# Reading antibody mutations against a DUF2750 protein

The target is a DUF2750 domain-containing protein from Alphaproteobacteria: MSIAAAHYEIFYKEIAESGVVWTIRDDAGFPTSTNQSNEAAMPFWSSETRARLTIETVASYRDFTPHQLTLEVFRDRWLVGLEKDALRVGINWSGERATGFDVAPVDVRRRLASGS

The starting binder is an antibody Fv: VH: EVQLLESGGGLVQPGGSLRLSCAASGFTFSGYSFSWVRQAPGKGLEWVSSILFLQGRKYYADSVKGRFTISRDNSKNTLYLQMNSLRAEDTAVYYCARESNPYLDPDEDEPVWGQGTTVTVSS VL: QAVLTQPASLSASPGASASLTCTLRSGINVGDYSIYWYQQKPGSPPQYLLRYLSDSSKQQGSGVPSRFSGSKDASANAGILLISGLQSEDEADYYCMIEQSGRQVFGGGTKLTVL

Predicted complex (target, then binder):
């Protein structure tokens, strides 16, 4: 099993248990990253620890701080906004290059609905 | 108290140019996405362009792509629409709008529209 | 097929209810979108009324009376604006809108007449 696949699956388990989702921000807002296929994504983590590890590991994120959302705000507001903004959901990115699965907001909402 | 005030409309010949402005007050301008929406005489609403809060990404209706440019100046709390190569079918009232922003303050997550400025393209 | 389809006109009596529909084309699902509703009176800019994604994710516009409400009919793939207790000042054009991949898409509008 790949590291990315494990991080992707644990994301849903952890946010269901905690009721919260994490991202990161600075004074300018929330970061996005664009892949080689010109698809932009915003990162989210299933725990504060995962978000902080990414801040400490990824040089471009050094000055960011963790930002908590309730699961309800993430599901009902942010996923709709990401769809509006043509952004994918980056799931539990890890490592120095902040790699991981990027998933369409509609697929995240479907996954959350099937597990509730 | 949230206000949007459009200006810069007028009469212009086909092939001409105009720059529309939208002055904003009563909120933190840099935290929002904005759009231009137009309405031709006797017709419905047509989205023209948006500029997003996140990284200033810009989107255009196919009918204006390559001719119109949306921009913002956060230091002046002002949104712009540069309209080049104008055509008769661009004749409309142009509204600026602050889009809802689900990433920030829920209490400020309501669309707000200006009163519009009229552009007439006539030969 | 247009992305959003609204009937061109609708008439209803004062005190009755009007149900305005906004039907999404096949291939896109009403459940995935917030449906925004706007009212426009002659000579005036559009006014935001409300948006509806679900009962847990909806917003009434500031100063909009509670007799205006949003819902969805999933079997018809449609958003619905319900106006109860119709008053003469509700006579206006009504537009629906969705946000899709950085774009906004408006319906053609419904002219509501209160007779």
């Amino acid at each position: 099993m790949s590291i990315a696949a494990a991080h992707y699956e644990i994301f849903y388990k952890e946010i269901a248990e905690s009721g919260v989702v994490w991202t990161i921000r600075d004074d300018a807002g929330f970061p996005t990253s664009t892949n080689q296929s010109n698809e932009a994504a915003m990162p989210f983590w299933s725990s504060e620890t995962r978000a902080r590890l990414t801040i400490e590991t990824v040089a471009s994120y050094r000055d960011f701080t963790p930002h908590q959302l309730t699961l309800e705000v993430f599901r009902d507001r942010w996923l709709v906004g990401l769809e509006k903004d043509a952004l994918r959901v980056g799931i539990n990115w890890s490592g120095e290059r902040a790699t991981g699965f990027d998933v369409a907001p509609v697929d995240v909402r479907r996954r959350l609905a099937s597990g509730s | 108290e949230v206000q949007l005030l459009e200006s810069g409309g007028g009469l212009v010949q086909p092939g001409g140019s105009l720059r529309l402005s939208c002055a904003a007050s009563g909120f933190t301008f840099s935290g929002y996405s904005f759009s231009w929406v137009r309405q031709a005489p006797g017709k419905g609403l047509e989205w023209v362009s948006s500029i997003l809060f996140l990284q200033g990404r810009k989107y255009y209706a196919d009918s204006v792509k390559g001719r119109f440019t949306i921009s913002r100046d956060n230091s002046k709390n002002t949104l712009y629409l540069q309209m080049n190569s104008l055509r008769a079918e661009d004749t409309a009232v142009y509204y600026c709008a602050r889009e809802s922003n689900p990433y920030l303050d829920p209490d400020e997550d309501e669309p707000v529209w200006g009163q519009g400025t009229t552009v007439t393209v006539s030969s | 097929q247009a992305v959003l389809t609204q009937p061109a006109s609708l008439s209803a009596s004062p005190g009755a209810s009007a149900s305005l529909t906004c039907t999404l084309r096949s291939g896109i699902n009403v459940g995935d979108y917030s449906i925004y509703w706007y009212q426009q009176k002659p000579g005036s800019p559009p006014q935001y009324l409300l948006r509806y994604l679900s009962d847990s994710s909806k917003q009434q516009g500031s100063g909009v009376p509670s007799r205006f409400s949003g819902s969805k009919d999933a079997s018809a793939n449609a958003g619905i604006l319900l106006i109860s207790g119709l008053q003469s000042e509700d006579e206006a054009d009504y537009y629906c809108m969705i946000e899709q991949s950085g774009r906004q898409v408006f319906g053609g509008g419904t002219k509501l007449t209160v007779l």

The site is largely helical. One stretch of the target mixes charged residues (E72, D76, R77, E83, K84, D85) with nonpolar ones (W78, V80, G81, L82), and another contributes V106, R109 and R110. Loops and strands add F30, T32, A40, M42, A86 and L87.

Binder residues are marked HC for heavy chain or LC for light chain, and unmarked residues are the target's. Numbering runs sequentially along each chain and follows no antibody scheme. All structures and outcomes come from computational prediction, and none is measured. Each trial is compared with the parent sequence, meaning the best design up to that point.

## 1. What does HC L52H/Y59L do?

Predicted binding is essentially unchanged, and the starting design remains the parent sequence. HC L52 rests against D85, whereas histidine lies against K84 and hydrogen-bonds to its backbone. HC Y59 only grazes D85 and A86, and leucine there makes no lasting contact. With other hydrogen bonds both forming and breaking, the gains and losses may cancel.

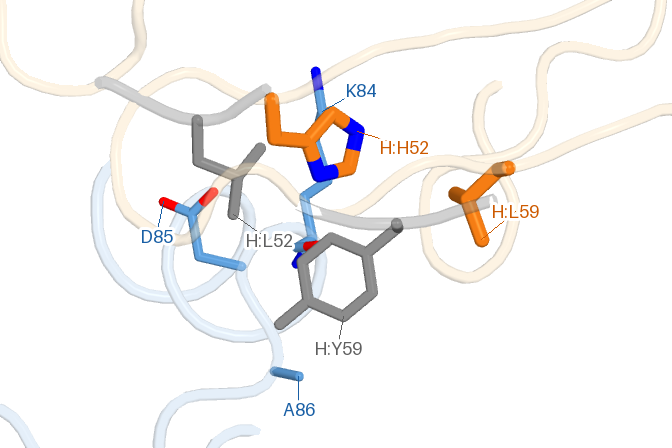
HC L52H/Y59L near K84, D85 and A86, with old side chains in gray, new ones in orange and target residues in blue. Dashes in these pictures mark polar contacts in a single prediction; only those that persist from model to model count as bonds in the text.

## 2. How does HC F34M/LC L53I fare?

It ranks higher, and both mutations are carried forward. LC L53 only brushes the target, while the branched isoleucine settles against D76. Neither residue at HC position 34 makes a stable target contact, so any effect there is probably indirect. Closer packing may explain the gain, but neither mutation is tested alone.

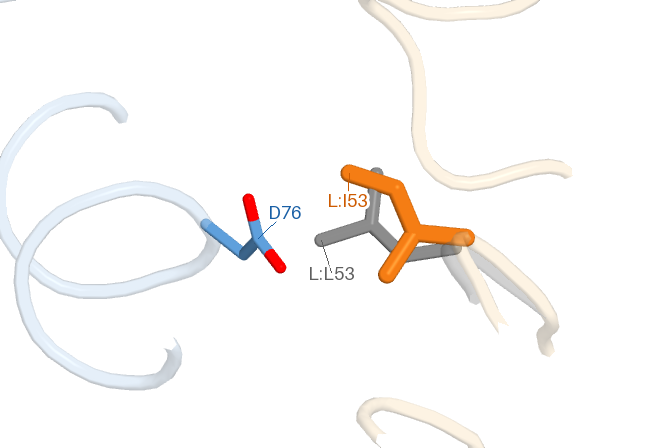
LC L53I beside D76, with the old binder overlaid on the new pose.

## 3. What happens with HC Q55T?

Predicted affinity rises, and this variant becomes the parent sequence. The glutamine makes only glancing contacts, while threonine hydrogen-bonds to D85 and fits against both D85 and L87. This single mutation earns the credit, plausibly because a short side chain with a hydroxyl and a methyl suits an acid next to a leucine.

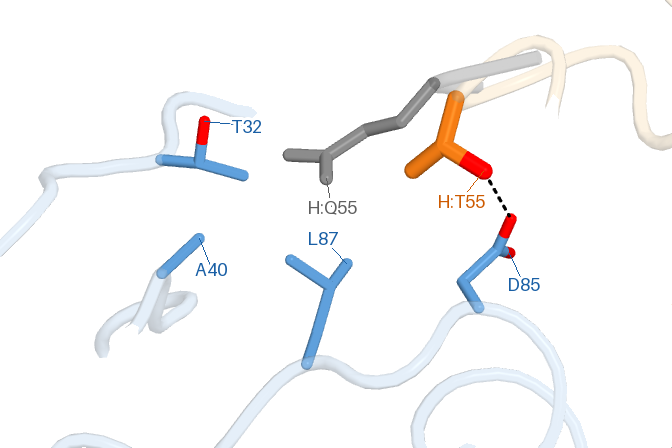
HC Q55T with T32, A40, D85 and L87.

## 4. Where does HC L52I/S100T rank?

It ranks far lower and is dropped. Isoleucine keeps the leucine's contacts with K84 and D85, and HC position 100 trades a faint contact with R77 for one with K84. Elsewhere, HC T55 loses its hydrogen bond to D85 and its packing against L87. The contacts of the mutated residues do not explain so large a fall.

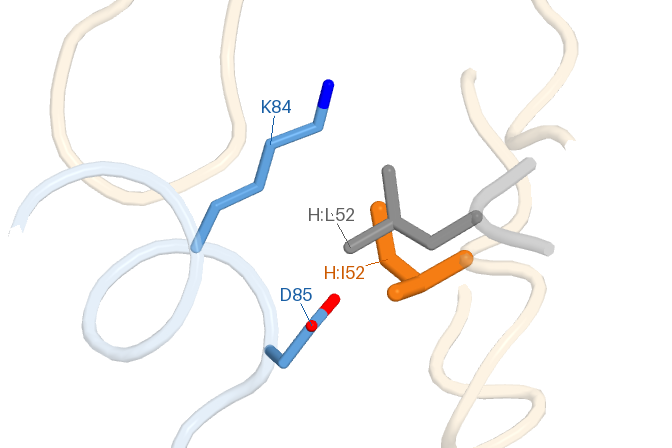
HC L52I next to K84 and D85.

## 5. What is the effect of HC L54D/Y103R?

Predicted binding is much weaker. HC Y103 lies against W78, G81 and L82, with hydrogen bonds to D85 and the target backbone. Arginine keeps the W78 contact and forms a salt bridge with D85, but gives up the rest. Aspartate at HC position 54 loses the leucine's packing against D85, and the pose shifts. Charged side chains seem poor substitutes for this packing, though the two effects cannot be separated.

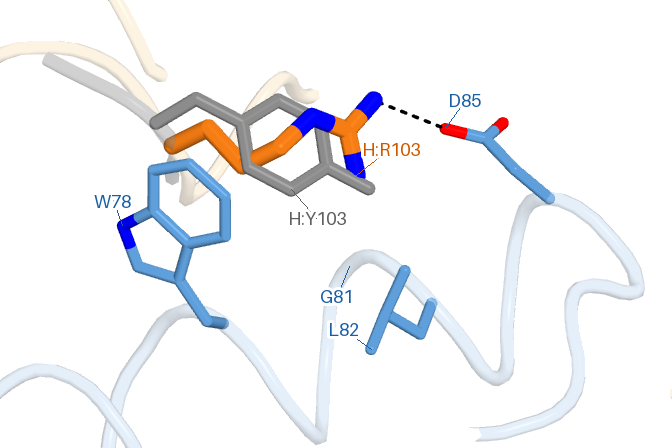
HC Y103R among W78, G81, L82 and D85.

## 6. How does HC T55E compare with the parent sequence?

It is predicted to bind more weakly, so threonine stays. Glutamate hydrogen-bonds to T32 but abandons D85 and L87, and the binder shifts on the target. Like the earlier glutamine, it may be too long to fit as threonine does, and its charge could be unwelcome near D85.

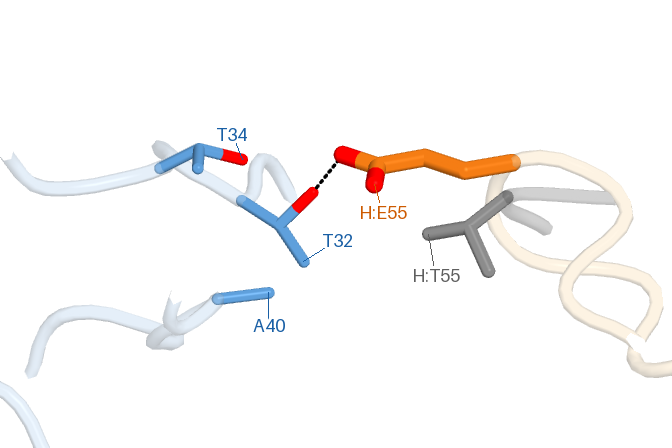
HC T55E with T32, T34 and A40, the old binder superimposed on the new pose.

## 7. What comes of HC L52I/R57N?

Predicted binding is improved, and both mutations enter the parent sequence. Isoleucine keeps the contact with D85 but not K84, while asparagine withdraws from a surface that HC R57 only skims. The pose shifts: HC Y103 gains packing against F30, M42 and D85, as HC L54 and HC T55 let go of D85.

A better-seated tyrosine may account for the gain. HC L52I also appears in trial 4, on the same parent sequence, so the accompanying mutation evidently matters.

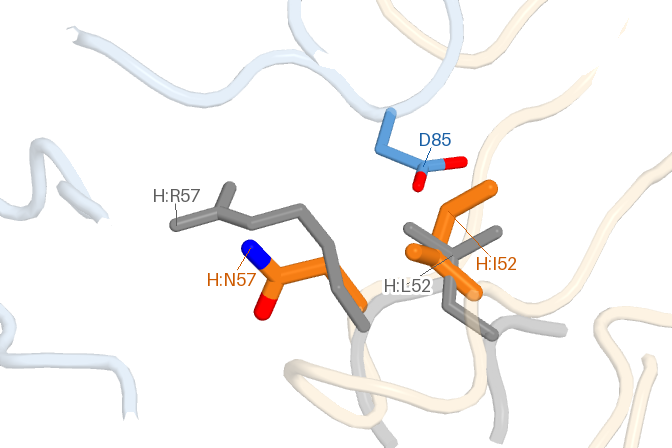
HC L52I/R57N near D85, with the old binder placed on the new pose.

## 8. Does HC S33L/LC E99D change the prediction?

Yes, predicted affinity falls sharply. Leucine presses against K84 where serine hardly reaches it, and the shorter acid at LC position 99 keeps its salt bridge to that lysine. Farther away, the salt bridges from HC D109 to R77 and from LC D32 to R109 disappear. Reshaping the space around K84 may disturb the wider fit even though the local charge pairing survives.

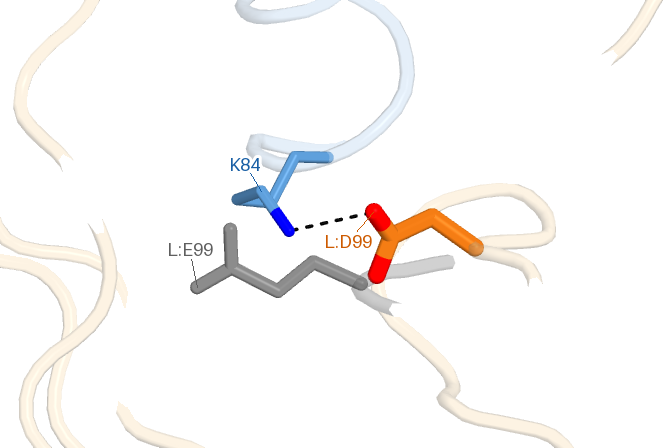
LC E99D beside K84.

## 9. What does LC S34N/I53F do?

The design ranks about the same, and neither mutation is kept. Asparagine, like serine, only grazes V80. Phenylalanine covers D76 and V80 just as isoleucine does, which suggests that LC position 53 has room for a larger hydrophobic group.

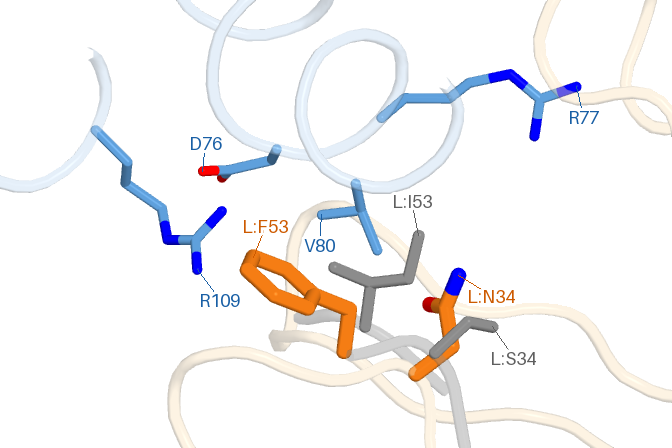
LC S34N/I53F with D76, R77, V80 and R109.

## 10. How does HC T55L/LC E99W turn out?

Predicted binding is greatly reduced. Leucine gains packing against T32, and tryptophan still lies against K84, but it cannot replace the glutamate's salt bridge. HC E99 loses its own bridge to K84 too. Depriving the lysine of both acidic partners is a likely cause, although HC T55L may contribute.

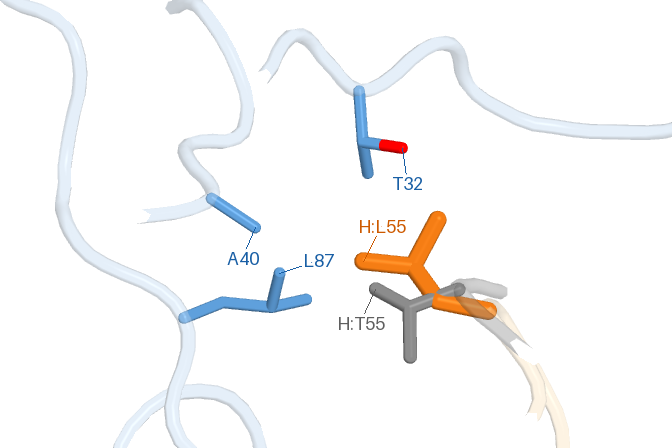
HC T55L near T32, A40 and L87.

## 11. What follows from HC I52L/LC S101D?

This variant is predicted to bind far more weakly. Leucine preserves the packing of HC I52 against D85. LC S101 hydrogen-bonds to E83 through both its backbone and its hydroxyl, whereas aspartate loses those bonds and brings a negative charge near the target's glutamate. Lost bonds and repulsion offer a plausible explanation, though the serine mutation is not isolated.

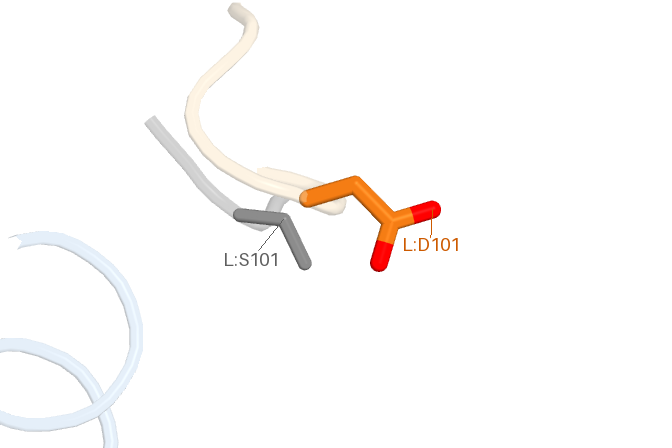
LC S101D, with the old binder overlaid on the new pose and no target residue near enough to draw.

## 12. Where does LC D32Y/G102V rank?

It ranks lower than the parent sequence. LC D32 sits against V106 and forms salt bridges with R109 and R110, while tyrosine offers only a backbone hydrogen bond to R109. Valine keeps the backbone bond that LC G102 makes with K84. The clearest local loss is the charge pairing, suggesting that these arginines favor an acid.

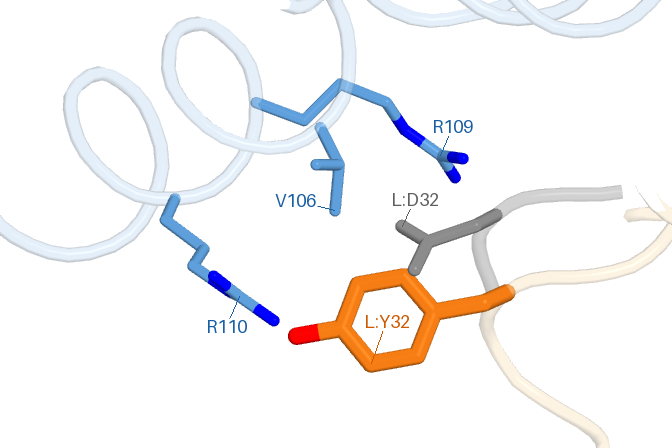
LC D32Y with V106, R109 and R110.

## 13. What happens with HC L54Y/LC G102H?

Predicted affinity falls steeply. Tyrosine extends the leucine's L87 contact to T32 and M42 and hydrogen-bonds to the F30 backbone. Histidine bonds to the K84 backbone and adds packing against A86. However, LC D32 loses V106, R109 and R110, so the added bulk may buy local contacts at the expense of another part of the site.

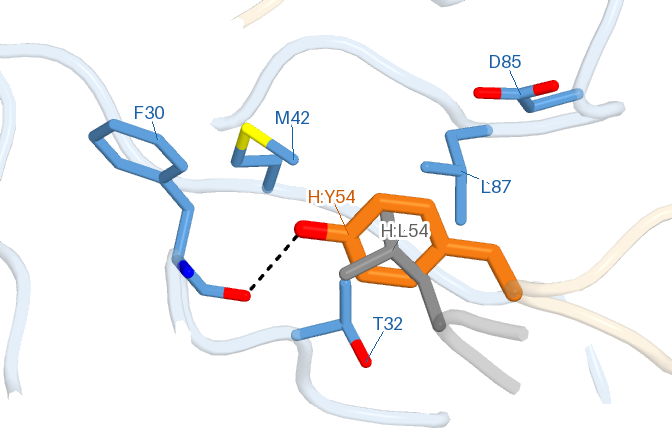
HC L54Y among F30, T32, M42, D85 and L87.

## 14. How does HC S100N/LC I53F fare?

Predicted binding is about level, so the parent sequence stands. Asparagine, like serine, makes only a faint contact with K84. Phenylalanine keeps D76 and V80 and also reaches R109, while LC D32 slips off V106. As in trial 9, the ring appears to be tolerated without clear benefit.

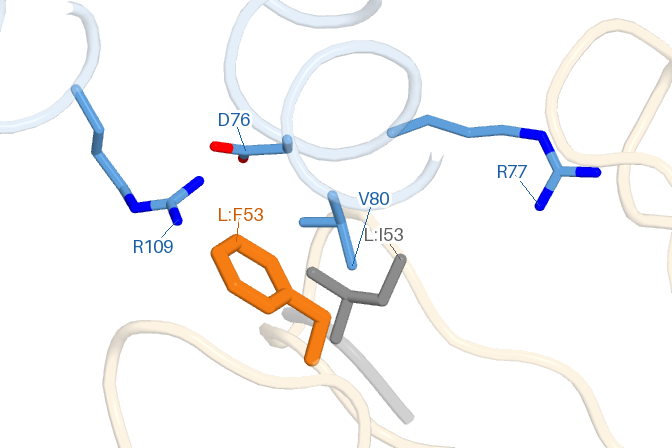
LC I53F beside D76, R77, V80 and R109.

## 15. What is the effect of HC D109N?

Predicted affinity hardly moves, and the mutation is not adopted. The aspartate forms a salt bridge with R77, whereas neutral asparagine has no lasting target contact. Because this mutation comes alone, it suggests that the bridge adds little overall, as can happen when water competes well for both charges.

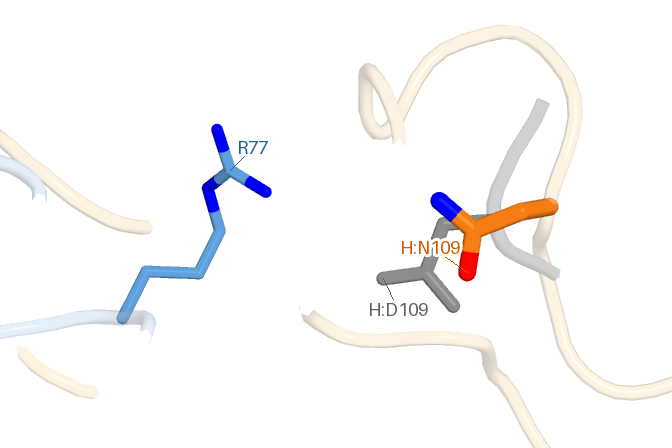
HC D109N near R77.

## 16. What comes of HC D109E/LC S101Y?

Predicted binding is weaker. Glutamate preserves the salt bridge to R77. Tyrosine keeps the backbone-to-backbone bond with E83 and leans on A86, but loses the serine's other bonds to E83, and LC S56 parts from E72. Together with trial 11, this hints that a small hydroxyl side chain suits LC position 101.

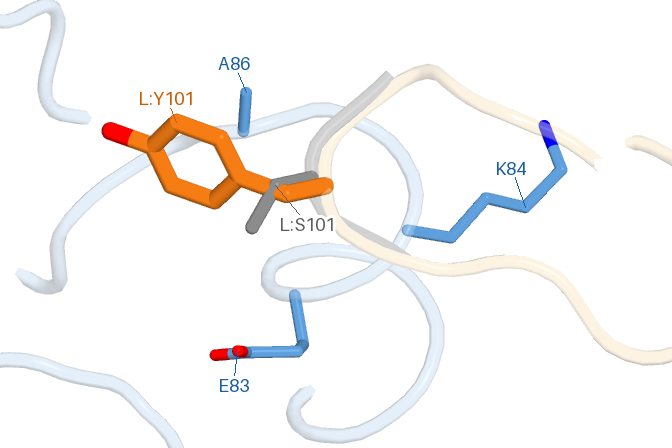
LC S101Y with E83, K84 and A86.

## 17. How does HC L54P/E99G compare with the parent sequence?

It ranks far lower and is set aside. Proline only brushes L87, where leucine fits against it. Glycine removes the salt bridge from HC E99 to K84, and the bridge from LC E99 goes as well. As in trial 10, an unpaired K84 may be costly, though proline could also strain its loop.

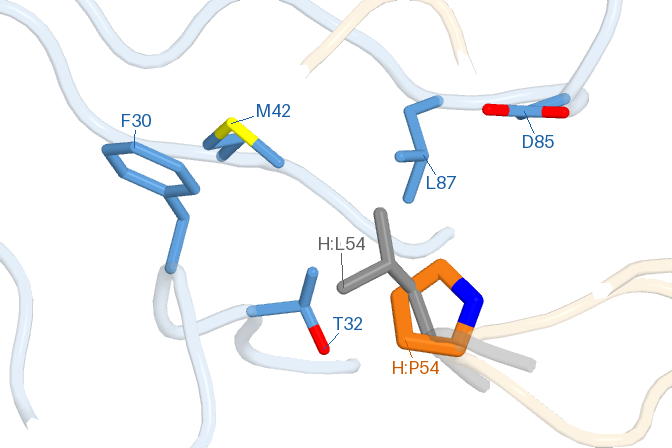
HC L54P near F30, T32, M42, D85 and L87.

## Which design ranks highest overall?

The design from trial 7 does, and it is predicted to bind much more tightly than the start. It carries HC F34M/L52I/Q55T/R57N and LC L53I.

Its sequence is: VH: EVQLLESGGGLVQPGGSLRLSCAASGFTFSGYSMSWVRQAPGKGLEWVSSIIFLTGNKYYADSVKGRFTISRDNSKNTLYLQMNSLRAEDTAVYYCARESNPYLDPDEDEPVWGQGTTVTVSS VL: QAVLTQPASLSASPGASASLTCTLRSGINVGDYSIYWYQQKPGSPPQYLLRYISDSSKQQGSGVPSRFSGSKDASANAGILLISGLQSEDEADYYCMIEQSGRQVFGGGTKLTVL

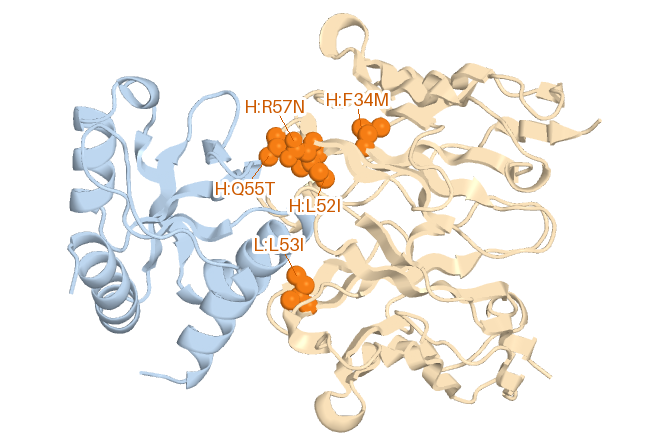
The whole final complex, with the target in pale blue, the binder in pale orange and side chains that differ from the start as orange spheres.

## What does this target want from a binder?

The predictions favor an aromatic anchor supported by well-placed acids, although most of the evidence comes from paired mutations. Tyrosine at HC position 103 packs among F30, M42, W78 and L82 while hydrogen-bonding to G81 and D85. Glutamates at HC position 99 and LC position 99 share K84, and aspartate at LC position 32 pairs with R109 and R110. The bridge from HC D109 to R77 appears dispensable.

Around these, the predictions favor modest side chains: serine at LC position 101 for E83, leucine at HC position 54 for L87, and threonine over glutamine or glutamate at HC position 55. Isoleucine at HC position 52 does well alongside asparagine at HC position 57, and either isoleucine or phenylalanine at LC position 53 can cover D76 and V80.

The predictions argue against leaving K84 without its acids, placing a negative charge beside E83, or trading the anchor's packing for charge. They also disfavor bulky residues that gain nearby contacts while loosening the hold on R109 and R110.